# A nanobody against a Streptomyces family I36 peptidase inhibitor

The target was a peptidase inhibitor family I36 protein from Streptomyces.

Target sequence: MRRLISRIVVGSLMAGGITALGAAPASAACQQFILYYHSNQQGACWHTNTSRPDLANTGPFSCDGDDCRGAGEPVKNNAASGWNWYDYVTAVVYYNSNYKGAYDVFRPLDKKNLVNTYNENASVTLAG

Starting nanobody, numbered sequentially along the chain: QVQLQESGGGLEQAGDSLRLSCAASGLTFGIGTFGWFRQAPGKEREFVAYIHGPPGITYYTNSVKGRFTISRDNAKNTVYLQMNSLKPEDTAVYYCARATDLMYLREPSAYAYWGQGTQVTVSS

The predicted pose of the binder on its target:
């Protein structure tokens, strides 16, 4: 059984200047294999359940609860940390598109900063 | 076009060692994912081990952990299965395969490309 962290999130609207005080819809919590905009699993997050040969072709970072730092930014070349919620899948983050170059390995349940691919993350494999 | 050819099978005694080779051609070898499967007479093909990607991430079925080692040599486009401490229950045709579905690497259906197989026979 894959571990999921559920967060009830009152998100911010991305449009500036509006003081609507109604509860924003809870954003979907990141799960599966997760990349974060900041080190130590801080900032906006992005997640995937499939290998991605080019992170430029994915959706952007989204708020992680109230933490929206980097939300809307492209995931490619902008991730600082990751968390692998899979208990049987290994994720590998690569420096270049198409699974090439330097890499950071996230074994099942690994939670750590990117070192070899810090802000140079271009592709991801999921394998298990 | 992907082509895989196993070699190195033979007749061994229990306790012996044997190394199988799988020569691969026709695709980018170094980023690929390869598996070894085996099929004993009258049984379904079963997973033995896989090796994934440039990091060389490996996984083994429980009955071979500690005895078998999967490895590869990118310069030679070859995957190996080193089989130590052989047992009669290791007797099977051994197949090398290249994966196309990385999320289910223990299942034969995850592999679209297969070698012809090499026979390993272990006598007591």
């Amino acid at each position: 059984m894959r571990r999921l962290i559920s967060r009830i999130v009152v998100g911010s609207l991305m449009a500036g200047g509006i003081t609507a005080l109604g509860a924003a819809p809870a954003s979907a919590a990141c799960q599966q294999f997760i990349l974060y905009y900041h080190s130590n699993q801080q900032g906006a997050c992005w997640h995937t359940n499939t290998s991605r040969p080019d992170l430029a072709n994915t959706g952007p970072f989204s708020c992680d609860g109230d933490d929206c730092r980097g939300a809307g930014e492209p995931v490619k070349n902008n991730a600082a940390s990751g968390w692998n919620w899979y208990d049987y899948v290994t994720a590998v983050v690569y420096y270049n598109s198409n699974y090439k170059g330097a890499y950071d390995v996230f074994r099942p349940l690994d939670k750590k900063n990117l070192v070899n691919t810090y802000n140079e993350n271009a592709s991801v494999t999921l394998a298990g | 076009q992907v082509q895989l050819q196993e070699s190195g099978g033979g007749l061994e005694q229990a306790g012996d060692s044997l190394r199988l080779s799988c020569a691969a051609s026709g695709l980018t070898f170094g980023i690929g994912t390869f598996g070894w499967f085996r099929q004993a007479p009258g049984k379904e093909r079963e997973f033995v081990a896989y090796i994934h990607g440039p990091p060389g991430i490996t996984y083994y079925t429980n009955s071979v952990k500690g005895r078998f080692t999967i490895s590869r040599d990118n310069a030679k486009n070859t995957v190996y299965l080193q089989m130590n401490s052989l047992k009669p229950e290791d007797t099977a045709v051994y197949y090398c395969a290249r994966a196309t579905d990385l999320m289910y690497l223990r299942e034969p259906s995850a592999y679209a490309y297969w070698g012809q197989g090499t026979q390993v026979t272990v006598s007591s």

All structures and changes in binding described here were predicted by a computational model, and none was measured.

## CDR3 and the target's C-terminal end

Trial 1 made the swap L105A in the binder's CDR3. L105 had packed against target A127 and formed a backbone-to-backbone hydrogen bond with G128, the last residue of the target sequence. Predicted binding was much weaker, and the starting design remained the running best. The variant could not be placed on the target with confidence. Alanine can still make backbone hydrogen bonds, so the likelier cause was the loss of the leucine side chain, whose nonpolar bulk may have held the loop in place.

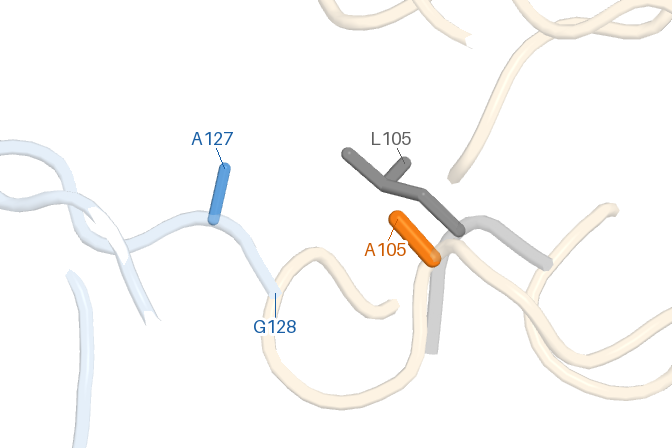
Binder swap L105A beside target A127 and G128, with the old side chain in gray, the new one in orange and target residues in blue. Throughout, dashed lines are the polar contacts of just the one model drawn; the text follows the consensus of the predictions, so the two can differ.

Trial 2 combined two CDR3 swaps, L102D and A110S. Binder L102 had rested on target A127, with its backbone hydrogen-bonded to that of G128, while binder A110 had no lasting contact with the target. The pair gave stronger predicted binding and was carried forward as the running best. D102 kept both of the leucine's interactions, S110 stayed clear of the target, and binder P55 in CDR2 gained packing against target Y94. Position 102 apparently did not need a hydrophobic side chain, and aspartate may suit a partly exposed site. Neither swap was tried alone, however, so the gain could not be assigned to either.

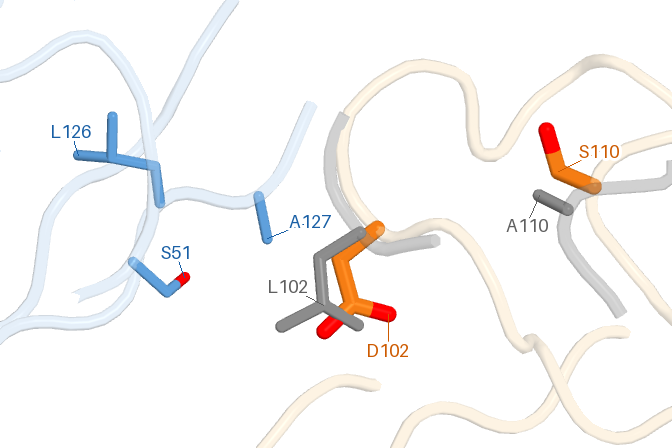
Binder swaps L102D and A110S, shown with target S51, L126 and A127.

In trial 3, Y104W and L105W placed two tryptophans side by side in CDR3. Binder Y104 had only grazed target Y88 and G128. In the running best, binder L105 lay against both A127 and G128 and kept its backbone hydrogen bond to G128. Predicted binding weakened sharply, and both swaps were discarded. No reliable binding mode emerged. The large indole rings may have crowded a loop that ran close to the target's backbone, though either swap could have been responsible.

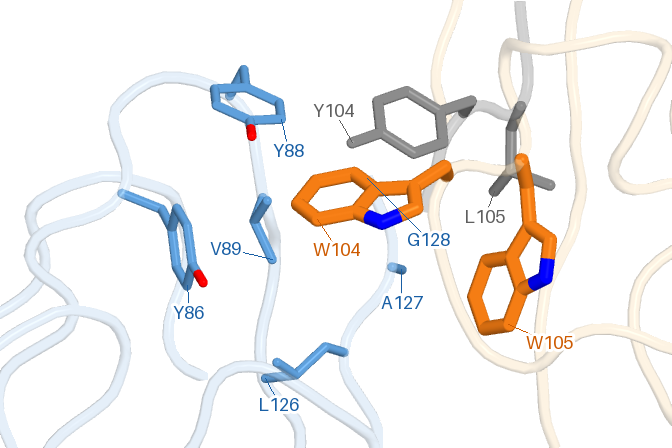
Binder swaps Y104W and L105W near target Y86, Y88, V89 and L126 to G128.

## CDR2 and CDR3 around target A127

Trial 4 tested H52W in CDR2. Binder H52 had hydrogen-bonded to target T125 and packed against T125 and A127, both in a strand. The model predicted much weaker binding, so the running best was unchanged. The position of the variant on the target was uncertain. Tryptophan retains a ring NH but is considerably larger than histidine, and it probably could not fit against the strand in the same way.

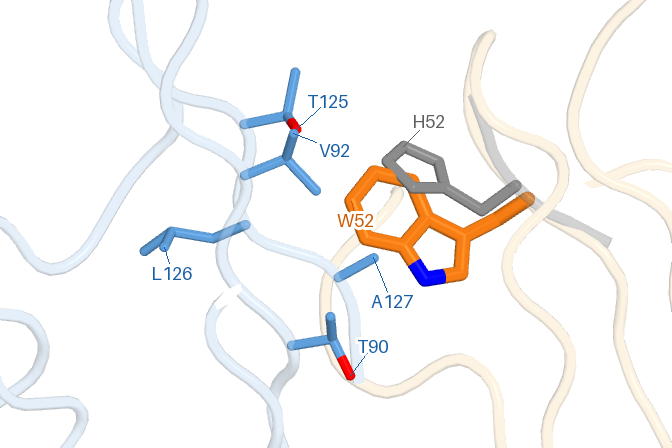
Binder swap H52W with target T90, V92, T125, L126 and A127.

Trial 5 returned to CDR3 with L105P, replacing the binder leucine that packed on target A127 and G128 and bonded to the G128 backbone. Predicted binding was far weaker, and the leucine was retained. The model found no dependable arrangement of the two proteins. Proline lacks a backbone NH and restricts the shape of a loop, either of which could have disturbed the pairing with G128. Like alanine, it also lacks the reach of leucine, so the two single swaps together suggested that this side chain mattered.

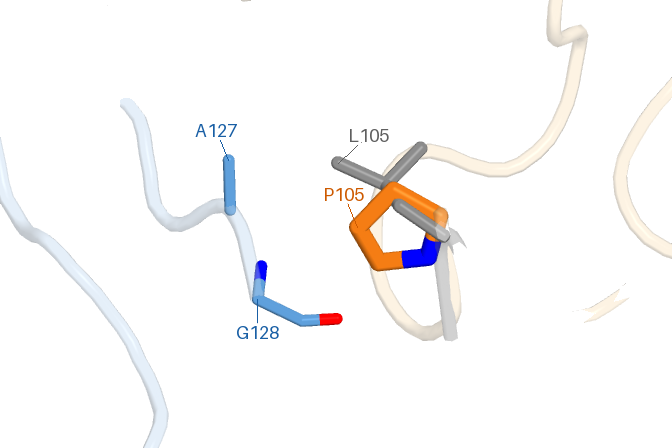
Binder swap L105P, overlaid on the earlier design's pose, beside target A127 and G128.

Trial 6 introduced H52L, exchanging the binder ring that lay on target T125 and A127 and hydrogen-bonded to T125 for a branched aliphatic side chain. The result was much weaker predicted binding, and the swap was dropped. No trustworthy complex was obtained. Leucine is close to histidine in size, so excess bulk was an unlikely explanation here. The site seemed to prefer a compact, flat ring, possibly also one with polar atoms to face the threonine.

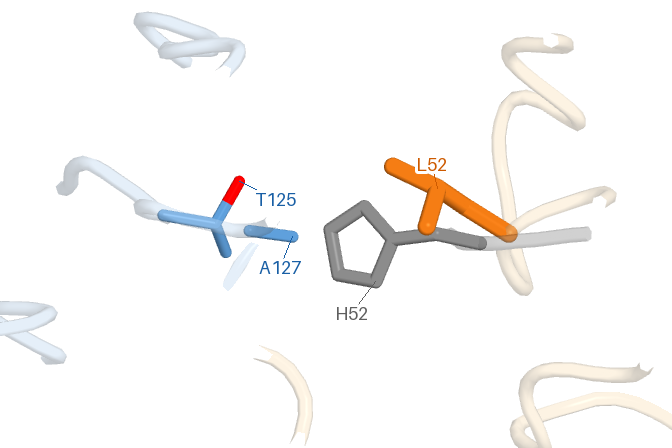
Binder swap H52L next to target T125 and A127.

The swap in trial 7 was Y50M, also in CDR2. Binder Y50 had made only glancing contact with target A127 and G128. Predicted binding became far weaker, and the trial 2 design stayed the running best. The variant had no well-defined place on the target. Such light contacts did not explain so large a loss. The tyrosine may have supported the neighboring binder loops in a way that flexible methionine could not.

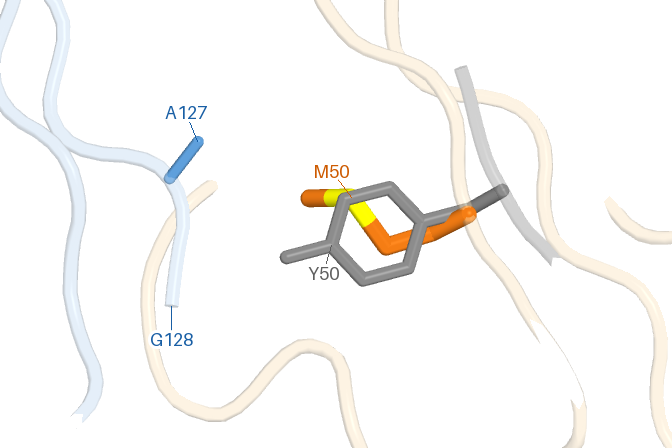
Binder swap Y50M near target A127 and G128.

## CDR1 and target Y99

Trial 8 made the swap I31T in CDR1, where binder I31 had packed against Y99 in a target loop. Predicted binding was essentially unchanged, and the running best kept its isoleucine. T31 also packed against Y99. Both residues branch at the β-carbon, and the smaller, more polar threonine apparently offered enough surface to maintain the contact without adding any advantage.

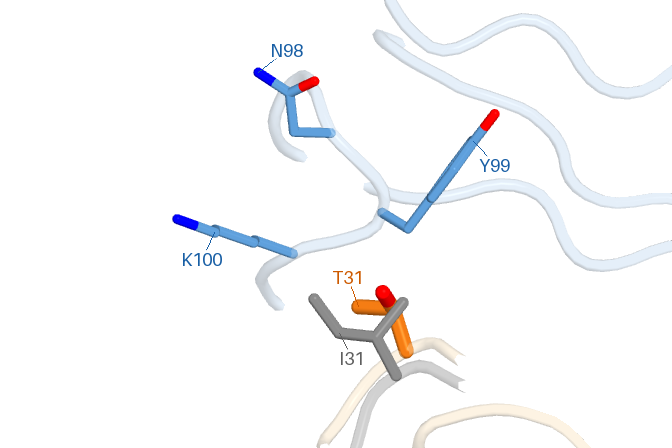
Binder swap I31T with target N98, Y99 and K100.

## The target's strands and adjoining loops

Trial 9 tested D102Y in CDR3. Binder D102 had packed on target A127 and shared a backbone hydrogen bond with G128. Predicted binding was weaker, so the aspartate stayed. Y102 preserved both interactions and also reached target T125, so the contacts alone did not account for the decline. Leucine, aspartate and tyrosine had all supported the same backbone bond. The smaller, charged residue may simply have suited the surroundings better than an aromatic ring, even though the ring touched more of the target.

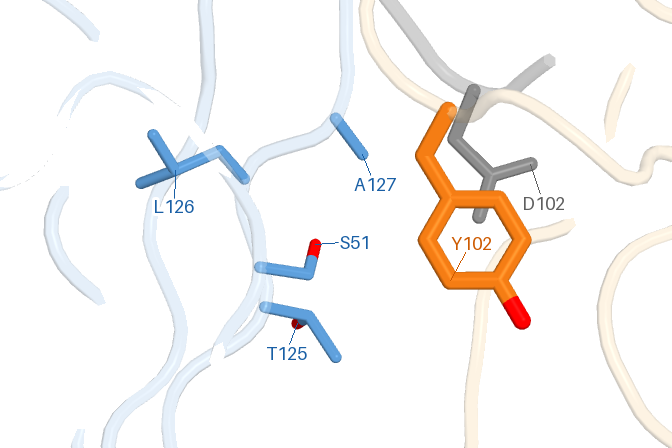
Binder swap D102Y alongside target S51, T125, L126 and A127.

Trial 10 paired P55L in CDR2 with Y104L in CDR3. Binder P55 had sat on a largely hydrophobic strand surface formed by target V92, Y94, Y103 and V105, whereas binder Y104 only brushed target Y88 and G128. Together the swaps made predicted binding much weaker, and neither was kept. The model could not settle on a convincing complex. Leucine may have projected too far for the close fit at position 55, or the loss of the tyrosine may have unsettled CDR3. The trial did not separate these possibilities.

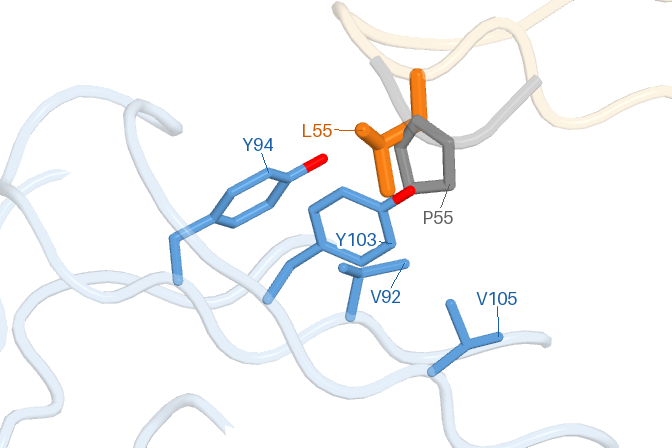
Binder swap P55L against target V92, Y94, Y103 and V105.

Trial 11 made the swap H52F, again replacing the binder histidine that packed on target T125 and A127 and hydrogen-bonded to T125. Weaker binding was predicted, though the loss was smaller than with tryptophan or leucine, and the running best stood. F52 still packed on T125 and A127 and extended to target T90 and V92. The hydrogen bond was gone, however, and binder P55 lost its contact with target V105. A flat ring of similar size seemed to preserve the overall arrangement, while its slightly greater bulk and lack of polar atoms may have made it a poorer fit than histidine.

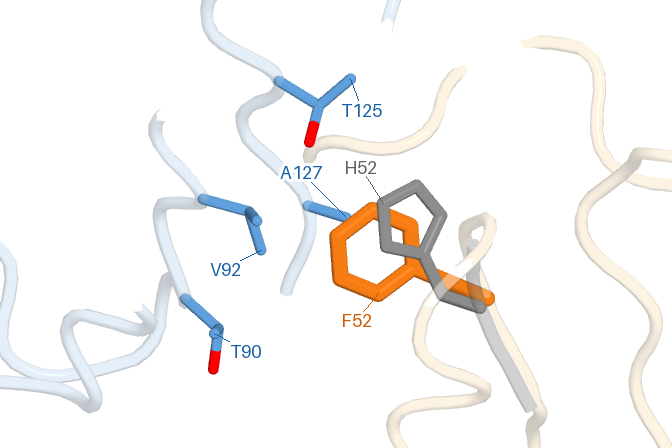
Binder swap H52F with target T90, V92, T125 and A127.

In trial 12, P55S was the only swap, at the binder proline that lay on target V92, Y94, Y103 and V105. Predicted binding weakened greatly, and the serine was not adopted. The variant's placement was unreliable, leaving no new contacts to interpret. A plausible reason was that serine put a hydroxyl against valines and aromatic rings, where it would have given up water without necessarily finding a hydrogen-bond partner.

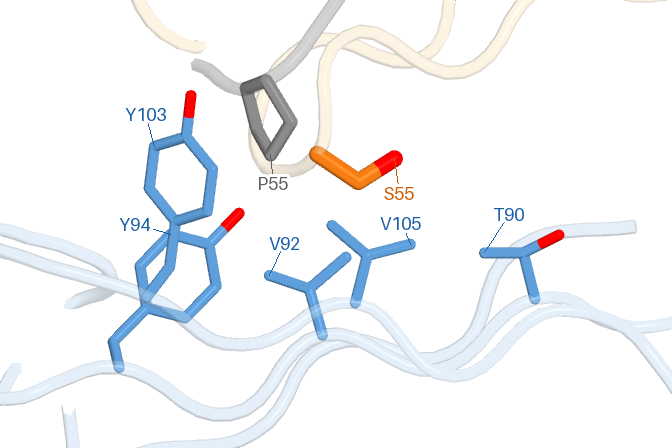
Binder swap P55S, superimposed on the earlier design's pose, with target T90, V92, Y94, Y103 and V105.

Trial 13 introduced M103R in CDR3. Binder M103 had nestled among target Y86 and V89, both in a loop, and L126 in a strand. Predicted binding was much weaker with arginine, and methionine was retained. No credible binding mode was found. Both side chains are long and flexible, but arginine ends in a bulky charged group that would probably have been costly to bury among these hydrophobic residues.

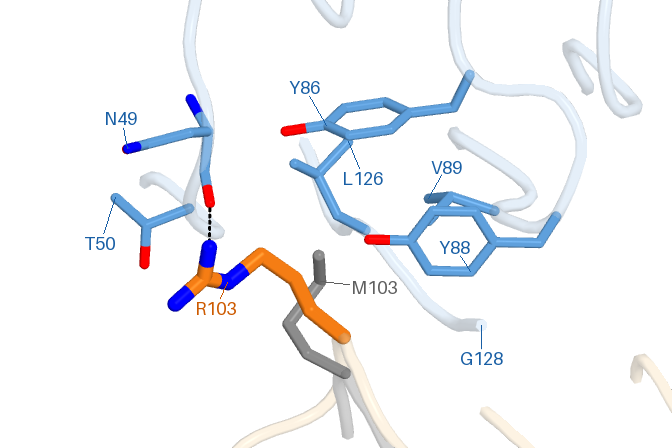
Binder swap M103R among target residues including Y86, Y88, V89 and L126.

## CDR2 near target Y94

Trial 14 tested G56D, at a CDR2 glycine that had no persistent contact with the target. Predicted binding was stronger, and this variant became the running best, carrying G56D along with L102D and A110S. D56 made no steady contact either, but the interface shifted around it. Binder P54 exchanged its packing on target Y94 for a backbone hydrogen bond to that residue, and binder I31 gained packing on target T125. Meanwhile binder H52 lost its hydrogen bond to T125, and binder P55 no longer touched target V105.

The benefit was probably indirect, since replacing glycine narrows the conformations open to a loop and may have reseated CDR2. The result also suggested that the H52 hydrogen bond was dispensable, and that histidine's size and shape explained at least part of its advantage.

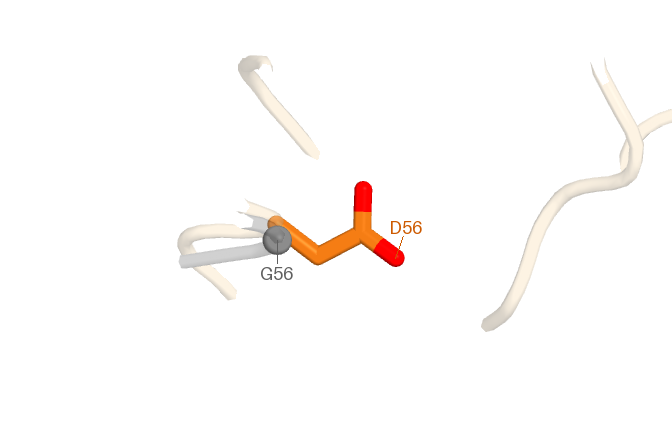
Binder swap G56D, with no target residue near enough to be drawn.

Trial 15 made the swap P55A. In the new running best, binder P55 packed against target V92 and Y103. The swap gave stronger predicted binding and was kept. A55 retained both contacts and formed a backbone hydrogen bond to target Y94. Binder P54 gave up its own bond to Y94 and packed against target Y94 and Y99, while packing on target T125 was gained by binder H52 and lost by binder I31.

Alanine is small and nonpolar, which probably suited this surface better than serine's hydroxyl or leucine's bulk. Unlike proline, it also has a backbone NH, which may have enabled the new bond. Only alanine was tested with D56 present, however, so its advantage may have depended on that neighbor.

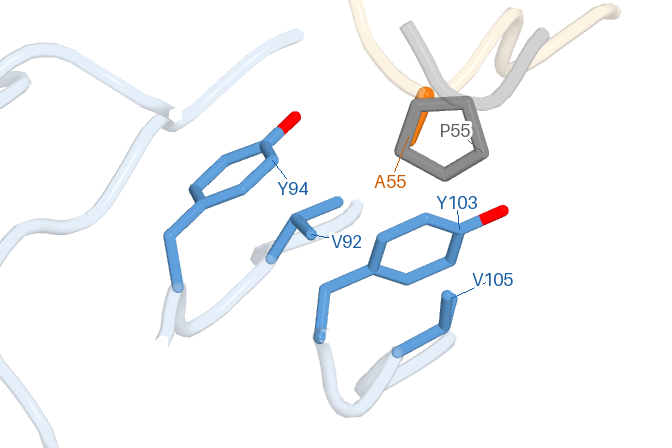
Binder swap P55A with target V92, Y94, Y103 and V105.

## The resulting design and the target's preferences

The best design overall came from trial 15 and carried P55A, G56D, L102D and A110S. Its interface was modelled with confidence, and its predicted binding was much stronger than that of the starting nanobody.

Final sequence: QVQLQESGGGLEQAGDSLRLSCAASGLTFGIGTFGWFRQAPGKEREFVAYIHGPADITYYTNSVKGRFTISRDNAKNTVYLQMNSLKPEDTAVYYCARATDDMYLREPSSYAYWGQGTQVTVSS

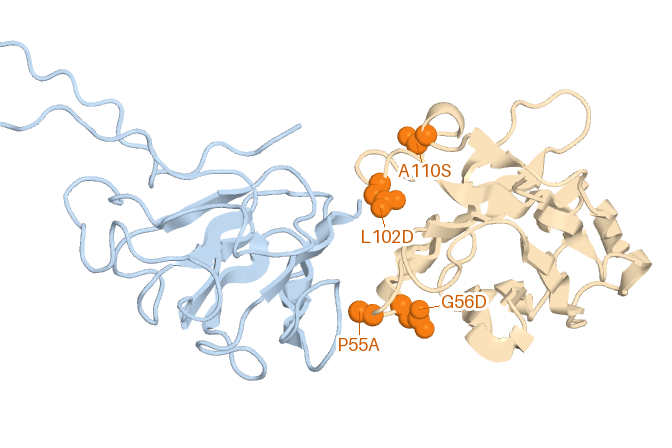
The whole final complex, with the target in pale blue, the binder in pale orange and the side chains that differ from the start as orange spheres.

In CDR3, the predictions favored backbone hydrogen bonds from binder positions 102 and 105 to target G128, supported by medium-sized hydrophobic side chains. L105 lay on target A127 and G128, and M103 packed among target Y86, V89 and L126 while its backbone bonded to Y88. Alanine or proline at 105 and arginine at 103 were strongly disfavored. Position 102 accepted aspartate in preference to tyrosine. Binder Y104 was changed only in paired swaps, both unfavorable, so its own role remained unresolved.

In CDR2, the predictions favored a compact ring at position 52, preferably histidine, against target T125 and A127, and a small nonpolar residue at 55 against target V92 and Y103. Alanine served best there, with its backbone bonded to target Y94 and aspartate beside it at 56. Binder P54, on target Y94 and Y99, and I57, on target T90, V92 and V105, completed this surface but were never varied. In CDR1, position 31 tolerated either isoleucine or threonine against target Y99.

Overall, the predictions argued against polar or charged groups on the hydrophobic patches, against larger rings at 52 and 102 even when they added contacts, and against treating a lightly contacting residue such as binder Y50 as expendable.